The target is a protease complex subunit PrcB family protein from Streptomyces.

Target sequence: MTPRRTGEIAFDHLVKGHHCGVRVATATVVRDQETWNGLWRSVTFGSSSPSEPPAVDWASRMVVFVGIGTRNTGGYQVEITRLYEEDDAIRVYMRETCPGPRAMVTCALTHPFHAVTSARRPDHVVFDFRLEIVTRE

Starting binder sequence: DEIVKRKVATDKKGYIYIMDVYYAEIRGEDYVVARVDKFNSKGNFVLMQLIDLPASVDPRGIDMSVTDDGEIIVS

The predicted pose of the binder on its target:
């Protein structure tokens, strides 16, 4: 029997980048402005013109944030690709894309991250993060 | 991947930290990975972090501590 809560969950892109202050691979779910402000300060740490955090309607939305930590070059990215609900658990699929063996990349440290919004879920919902690593051709 | 070591810690605010250490091959290179999951005092998920260490490190010798400020230290 397929549970009524089984299936893909819609989500919207919020923000993505290759340079941020979150230097340790980190995954988290944000449900309030204070937590979002703190995370965004970390994301923008070291910026000469730190932006305000993207706006979120916390009454109905939550943020899913993933960062893969430090990479030695450009050409890396991380993306949240699917949210899948099964009962009281949400599986977050994320994909790290690596530069191919012949890619022309910058020789600078990068810290790829991605944040999306999705419909707010209760605090007790368990999150399970799954990373797939692929290499560009 | 098979967990080689697990350690649990708490801090003064009641957060709970679970560290799992395992070997992993990532992009053709071998690593020791420490995965730390943080939960609040009600048992609700807060965050997860991954720390990659050289494959030469003995995973059974890896430990975790948490500072008074809530910083996670893997050594």
């Amino acid at each position: 029997m397929t549970p009524r809560r089984t299936g893909e969950i819609a989500f919207d892109h919020l923000v993505k980048g290759h340079h941020c202050g979150v230097r340790v691979a980190t995954a988290t779910v944000v449900r309030d402005q204070e937590t979002w402000n703190g995370l965004w300060r970390s994301v923008t740490f070291g910026s000469s013109s730190p932006s305000e955090p993207p706006a979120v309607d916390w009454a109905s939305r939550m943020v899913v944030f993933v960062g893969i930590g430090t990479r030695n070059t450009g050409g890396y990215q991380v993306e949240i690709t699917r949210l899948y609900e099964e009962d009281d658990a949400i599986r977050v699929y994320m994909r790290e894309t690596c530069p191919g063996p012949r890619a022309m990349v910058t020789c600078a440290l990068t810290h790829p991250f991605h944040a999306v919004t999705s419909a707010r879920r209760p605090d007790h919902v368990v999150f399970d993060f799954r990373l797939e690593i692929v290499t560009r051709e | 991947d098979e967990i080689v070591k697990r350690k649990v810690a708490t801090d003064k605010k009641g957060y709970i930290y679970i560290m799992d250490v395992y070997y992993a091959e990532i992009r053709g290179e071998d690593y020791v990975v420490a995965r730390v999951d943080k939960f609040n005092s009600k048992g609700n998920f807060v965050l997860m972090q991954l720390i990659d260490l050289p494959a030469s490190v003995d995973p059974r010798g890896i430990d975790m501590s948490v500072t008074d400020d809530g910083e996670i230290i893997v050594s």

All structures and outcomes here are model predictions, untested by experiment.

## Round 1

If the starting binder, our first template, acquires p.Arg27Glu, p.Leu47Tyr and p.Met48Phe, which way does predicted binding move?

Sharply downward, and the template stays. The variant has no reliable pose. In the template, Arg27 forms a salt bridge with target Glu96, Leu47 rests on target Thr28, and Met48 on target Phe129. Glutamate could repel Glu96, but the three effects cannot be separated.

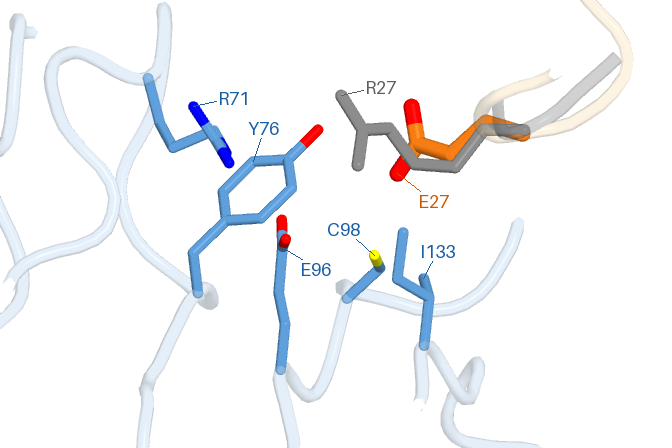
p.Arg27Glu is overlaid on the template's pose near target Arg71 and Glu96, with the old side chain gray, the new orange and target residues blue. Throughout, dashed lines are the polar contacts of just the one model drawn; some don't hold up in repeat predictions, and the text doesn't count them.

## Round 2

Do p.Val46Ile, p.Leu47Asn and p.Gln49Glu help or hurt predicted binding?

They hurt badly and are discarded. No dependable pose emerges. All three sit on the binder's fourth strand, which pairs with the target's backbone. The template's Gln49 lies against target Val24 and Thr26 and hydrogen-bonds to the latter; charged glutamate may suit that spot poorly.

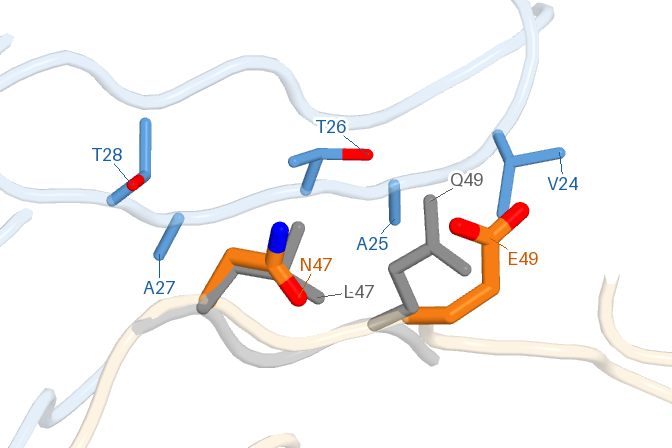
p.Gln49Glu and p.Leu47Asn are overlaid on the template's pose beside target Val24 through Thr28.

## Round 3

Where do p.Ile26Val, p.Met48Phe and p.Leu50Ile belong: predicted stronger binder, weaker binder or no change?

Much weaker, so the template stands. The variant's placement is uncertain. The template's Ile26 only grazes target Ile133, while Met48 and Leu50 make backbone hydrogen bonds with target Ala27 and Ala25. Phe48 also appears in round 1, hinting that a rigid ring fits worse than flexible methionine.

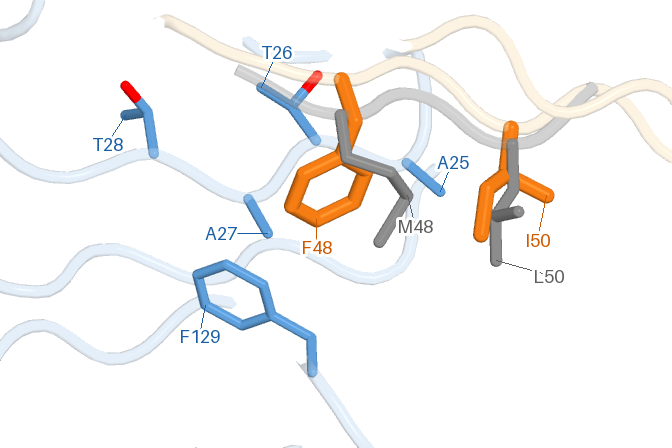
p.Met48Phe and p.Leu50Ile are overlaid on the template's pose near target Ala25, Ala27 and Phe129.

## Round 4

So if I introduce p.Leu50Met and p.Ile51Tyr, does predicted binding go down?

No, it goes up, and this becomes the template. Met50 keeps the backbone bond with target Ala25. Tyr51 packs against target Val24, which isoleucine hardly reached, so the ring plausibly buries more nonpolar surface. Binder Arg27 also trades contact with target Cys98 for Ile133.

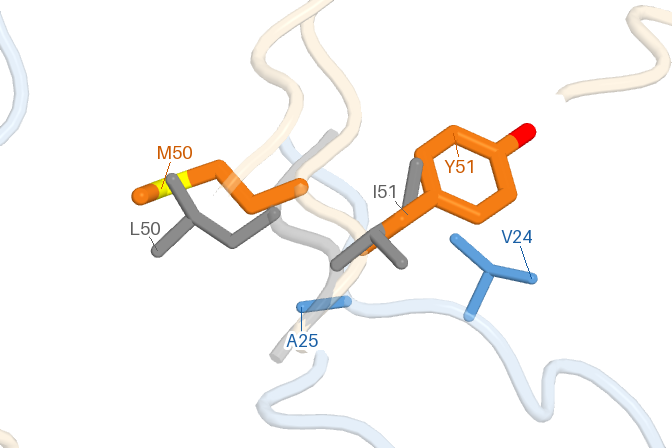
p.Leu50Met and p.Ile51Tyr appear beside target Val24 and Ala25.

## Round 5

Would you expect p.Arg27Thr and p.Val46Tyr to push affinity up or down?

Far down in the prediction, so neither is kept. Tyr46 preserves the backbone hydrogen bond to target Thr28. Thr27, in a loop, still touches target Ile133 but loses the salt bridge with Glu96. That loss probably outweighs any relief from no longer placing a positive charge near target Arg71.

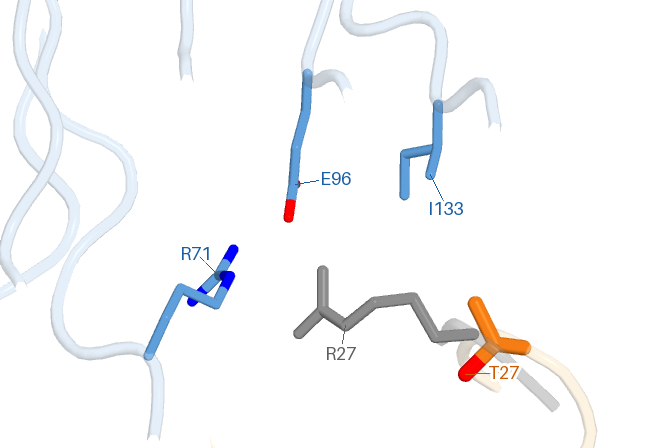
p.Arg27Thr is shown with target Arg71, Glu96 and Ile133.

## Round 6

Suppose the template acquires p.Arg27Lys, p.Leu47Ala and p.Gln49Tyr: where does modelled binding go?

Steeply downward, leaving the template in place. There is no trustworthy pose. Lysine keeps the charge but has less reach than arginine, alanine offers target Thr28 little surface, and tyrosine replaces the amide beside target Thr26. Any of these could matter.

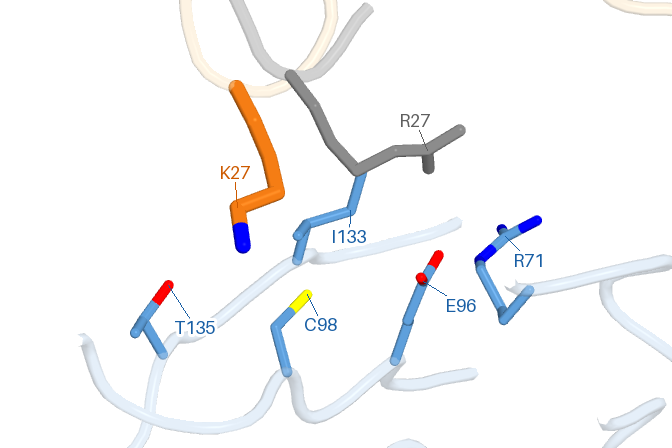
p.Arg27Lys is shown with target Arg71, Glu96, Cys98 and Ile133.

## Round 7

Is predicted binding helped or hurt by p.Val46Thr, p.Leu47Glu and p.Met50Ala?

Severely hurt, and the set is dropped. The model cannot place this variant with confidence. The changes strip nonpolar surface from the strand running between target Thr28 and Ala25, and glutamate and alanine favor strands only weakly, which may loosen the pairing.

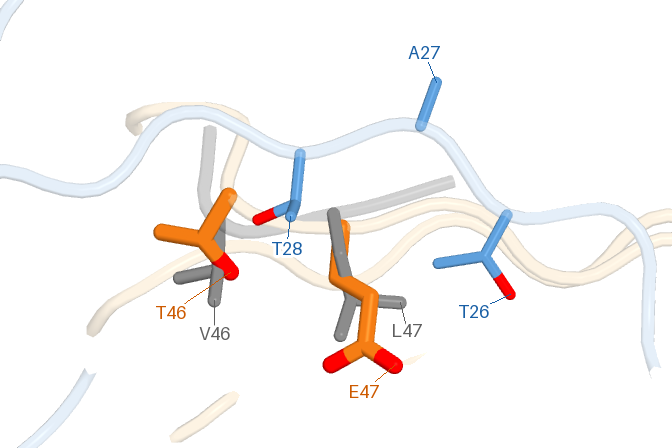
p.Leu47Glu and p.Val46Thr are overlaid on the template's pose beside target Thr26, Ala27 and Thr28.

## Round 8

Do p.Asn44Ser and p.Phe45Tyr make a stronger binder, a weaker one or an unchanged one?

A far weaker one, by prediction, so the template holds. In this loop, Ser44 hydrogen-bonds to the backbone of target Asp123, where asparagine made a packing contact. Phe45 contacts target Phe127 and Phe129, but Tyr45 keeps only Phe129, suggesting that a hydroxyl is unwelcome in this aromatic patch. Binder Arg27 regains target Cys98, to no avail.

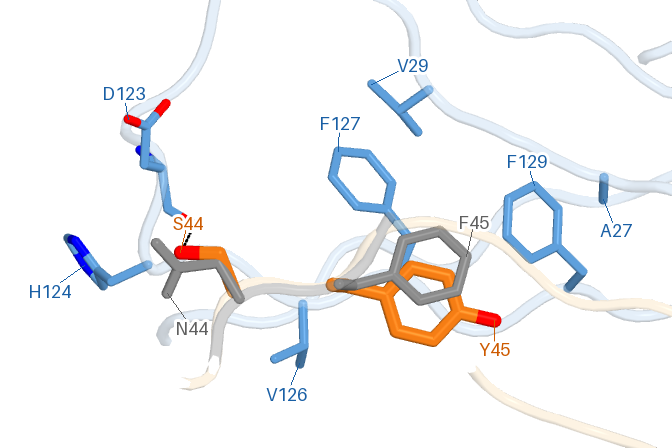
p.Phe45Tyr and p.Asn44Ser appear near target Asp123, Phe127 and Phe129.

## Round 9

If I make p.Asp37Asn, p.Met50Leu and p.Asp52Glu, does computed binding drop?

No, it rises, and all three enter the template. The contacts do not explain why: the restored Leu50 makes the same backbone bond with target Ala25, and positions 37 and 52 have no stable target contact before or after.

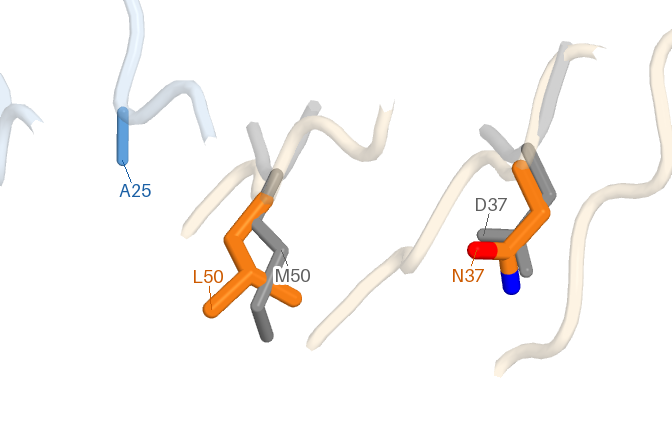
p.Met50Leu and p.Asp37Asn are shown with target Ala25.

## Round 10

What is your view of p.Arg27Gln, p.Asn44Lys and p.Met48Trp: affinity up or down?

Predicted affinity falls a long way, and the template remains. No convincing pose is found. Neutral glutamine cannot form a salt bridge with target Glu96, and tryptophan may be too bulky beside target Phe129. Lysine near target Asp123 looks sensible but cannot be judged separately.

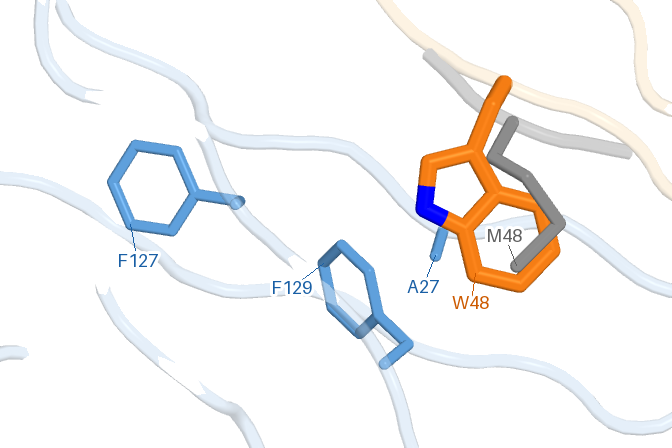
p.Met48Trp is shown with target Ala27, Phe127 and Phe129.

## Round 11

With p.Asn44Tyr and p.Ser65Val added to the template, which direction does predicted binding take?

It stays about flat, so neither is adopted. Tyr44 retains the contact with target Asp123 and adds His124, while position 65, on the fifth strand, has no lasting target contact either way. An extra contact need not bring a gain.

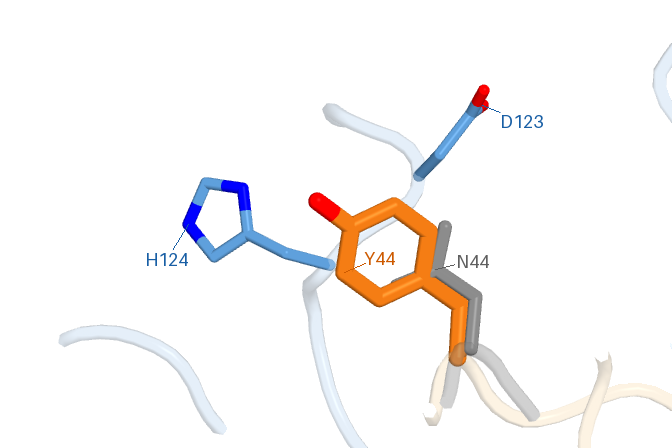
p.Asn44Tyr appears beside target Asp123 and His124.

## Round 12

Can you say whether p.Ile26Trp, p.Met48Thr and p.Gln49Ser hurt or help modelled binding?

They hurt greatly and are set aside. Thr48 keeps the contacts with target Ala27 and Phe129, but short Ser49 loses target Val24 and Thr26 and merely brushes Ala25. The binder shifts: Trp26 meets target Val134, binder Tyr22 reaches target Arg130 and Leu131, and binder Tyr31 meets target Ile133. These additions apparently cannot repay the losses, which include Arg27's salt bridge.

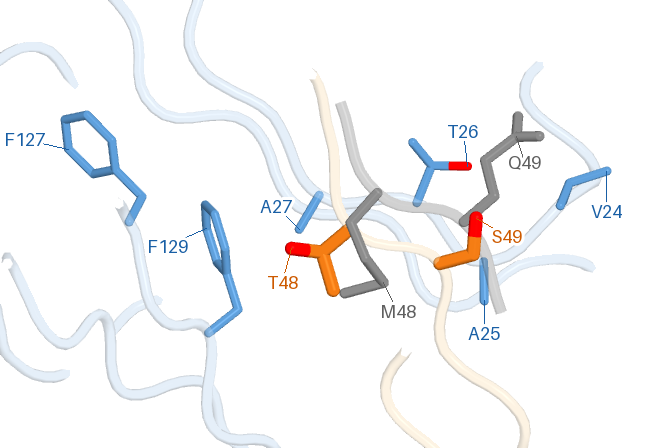
p.Met48Thr and p.Gln49Ser are shown with target Val24 through Ala27 and Phe129.

## Round 13

Which bin suits p.Val46Leu with p.Leu50Glu: stronger, weaker or unchanged?

Much weaker in the model, so the template is retained. The backbone bonds to target Thr28 and Ala25 survive, though the pose shifts. A carboxylate beside nonpolar Ala25 may be costly to bury, but Leu46 could contribute too.

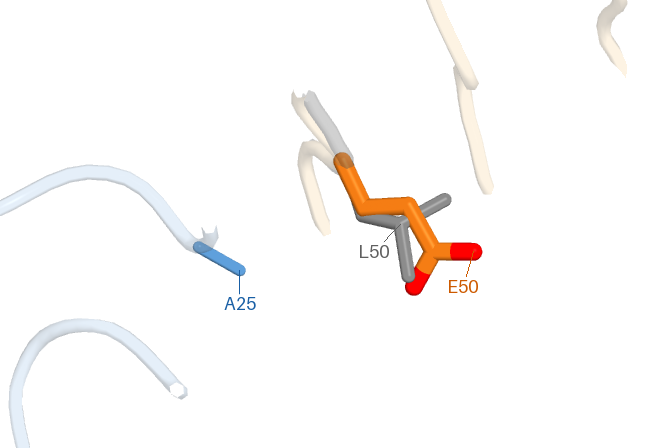
p.Leu50Glu appears beside target Ala25.

## Round 14

So with p.Ile26Leu and p.Leu50Tyr, does predicted binding fall?

No, it improves, giving a new template. Leu26, on the second strand, packs against target Ile133, which isoleucine only skimmed. Tyr50 keeps its backbone bond with target Ala25 and now also rests against it. Either closer fit could explain the gain, which comes despite binder Leu47 losing contact with target Thr28.

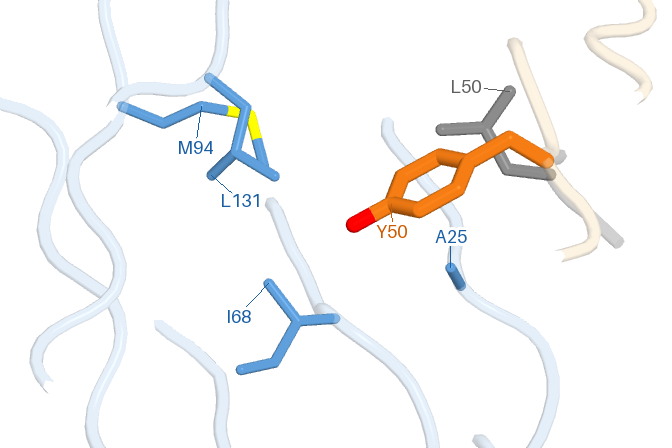
p.Leu50Tyr is shown with target Ala25, Ile68, Met94 and Leu131.

## Round 15

In your opinion, do p.Asn44Phe and p.Glu52Arg raise or lower predicted affinity?

They lower it greatly and are not kept. Phe44 touches target Asp123 and His124, as tyrosine does without apparent harm in round 11, so suspicion falls on Arg52. It puts a positive charge near target Arg71, which Glu52 lightly touched. Binder Arg27 also loses its salt bridge, although Leu47 regains target Thr28.

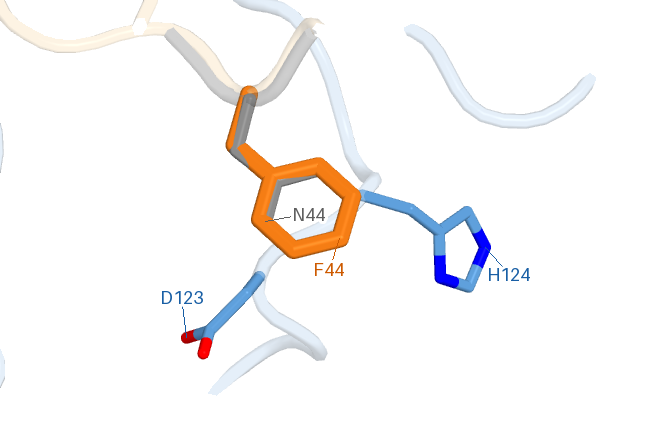
p.Asn44Phe appears beside target Asp123 and His124.

## Round 16

If the template takes on p.Phe45Leu and p.Met48Glu, where does predicted binding head?

Far downward, and the template stays. The pose becomes unreliable. Both original residues lie against target Phe129, and Phe45 also meets Phe127. Removing a ring and adding a charge probably spoils this hydrophobic cluster.

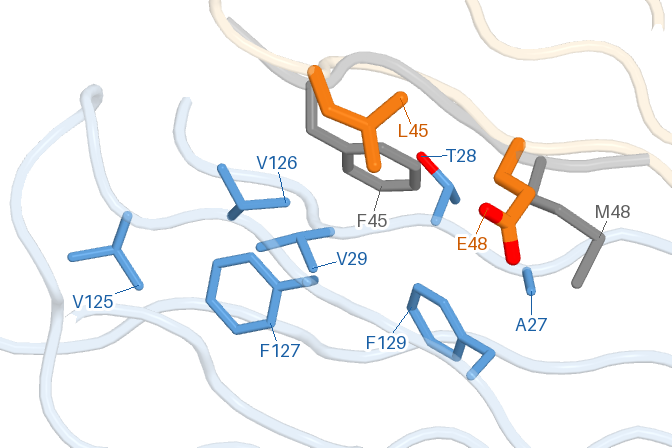
p.Met48Glu and p.Phe45Leu are shown near target Ala27, Phe127 and Phe129.

## What does this target want from a binder?

The best design comes from round 14 and carries p.Ile26Leu, p.Asp37Asn, p.Leu50Tyr, p.Ile51Tyr and p.Asp52Glu. It has a confidently modelled interface and is predicted to bind far better than the start.

Final binder sequence: DEIVKRKVATDKKGYIYIMDVYYAELRGEDYVVARVNKFNSKGNFVLMQYYELPASVDPRGIDMSVTDDGEIIVS

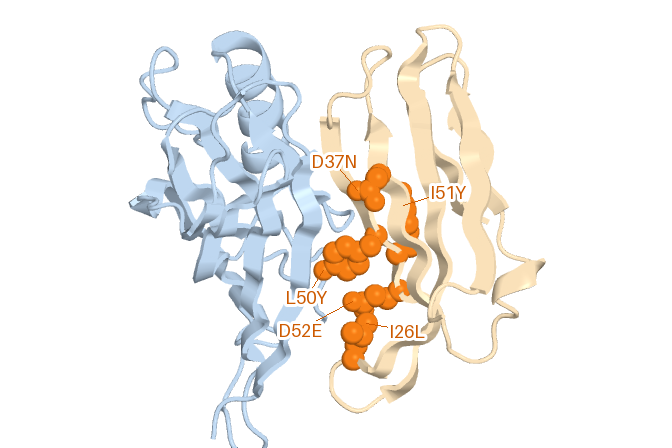
The final complex shows the target in pale blue, the binder in pale orange and the changed side chains as orange spheres.

Every round combines changes, so individual preferences are inferences. The predictions favor a binder strand that hydrogen-bonds through the backbones of positions 46, 48 and 50 to target Thr28, Ala27 and Ala25. Along it, they favor Val46, the amide of Gln49 against target Thr26, and large uncharged side chains such as Tyr50 and Tyr51 over target Ala25 and Val24.

Around that strand, they favor aromatic Phe45 against target Phe127 and Phe129, flexible, nonpolar Met48 against Phe129, Leu26 against target Ile133, and Arg27 paired with target Glu96. Position 44 seems able to accept a ring, without benefit.

They disfavor replacing Arg27, Phe45, Met48 or Gln49, putting acidic or small polar residues at positions 46 through 50, and placing a positive charge at position 52 near target Arg71.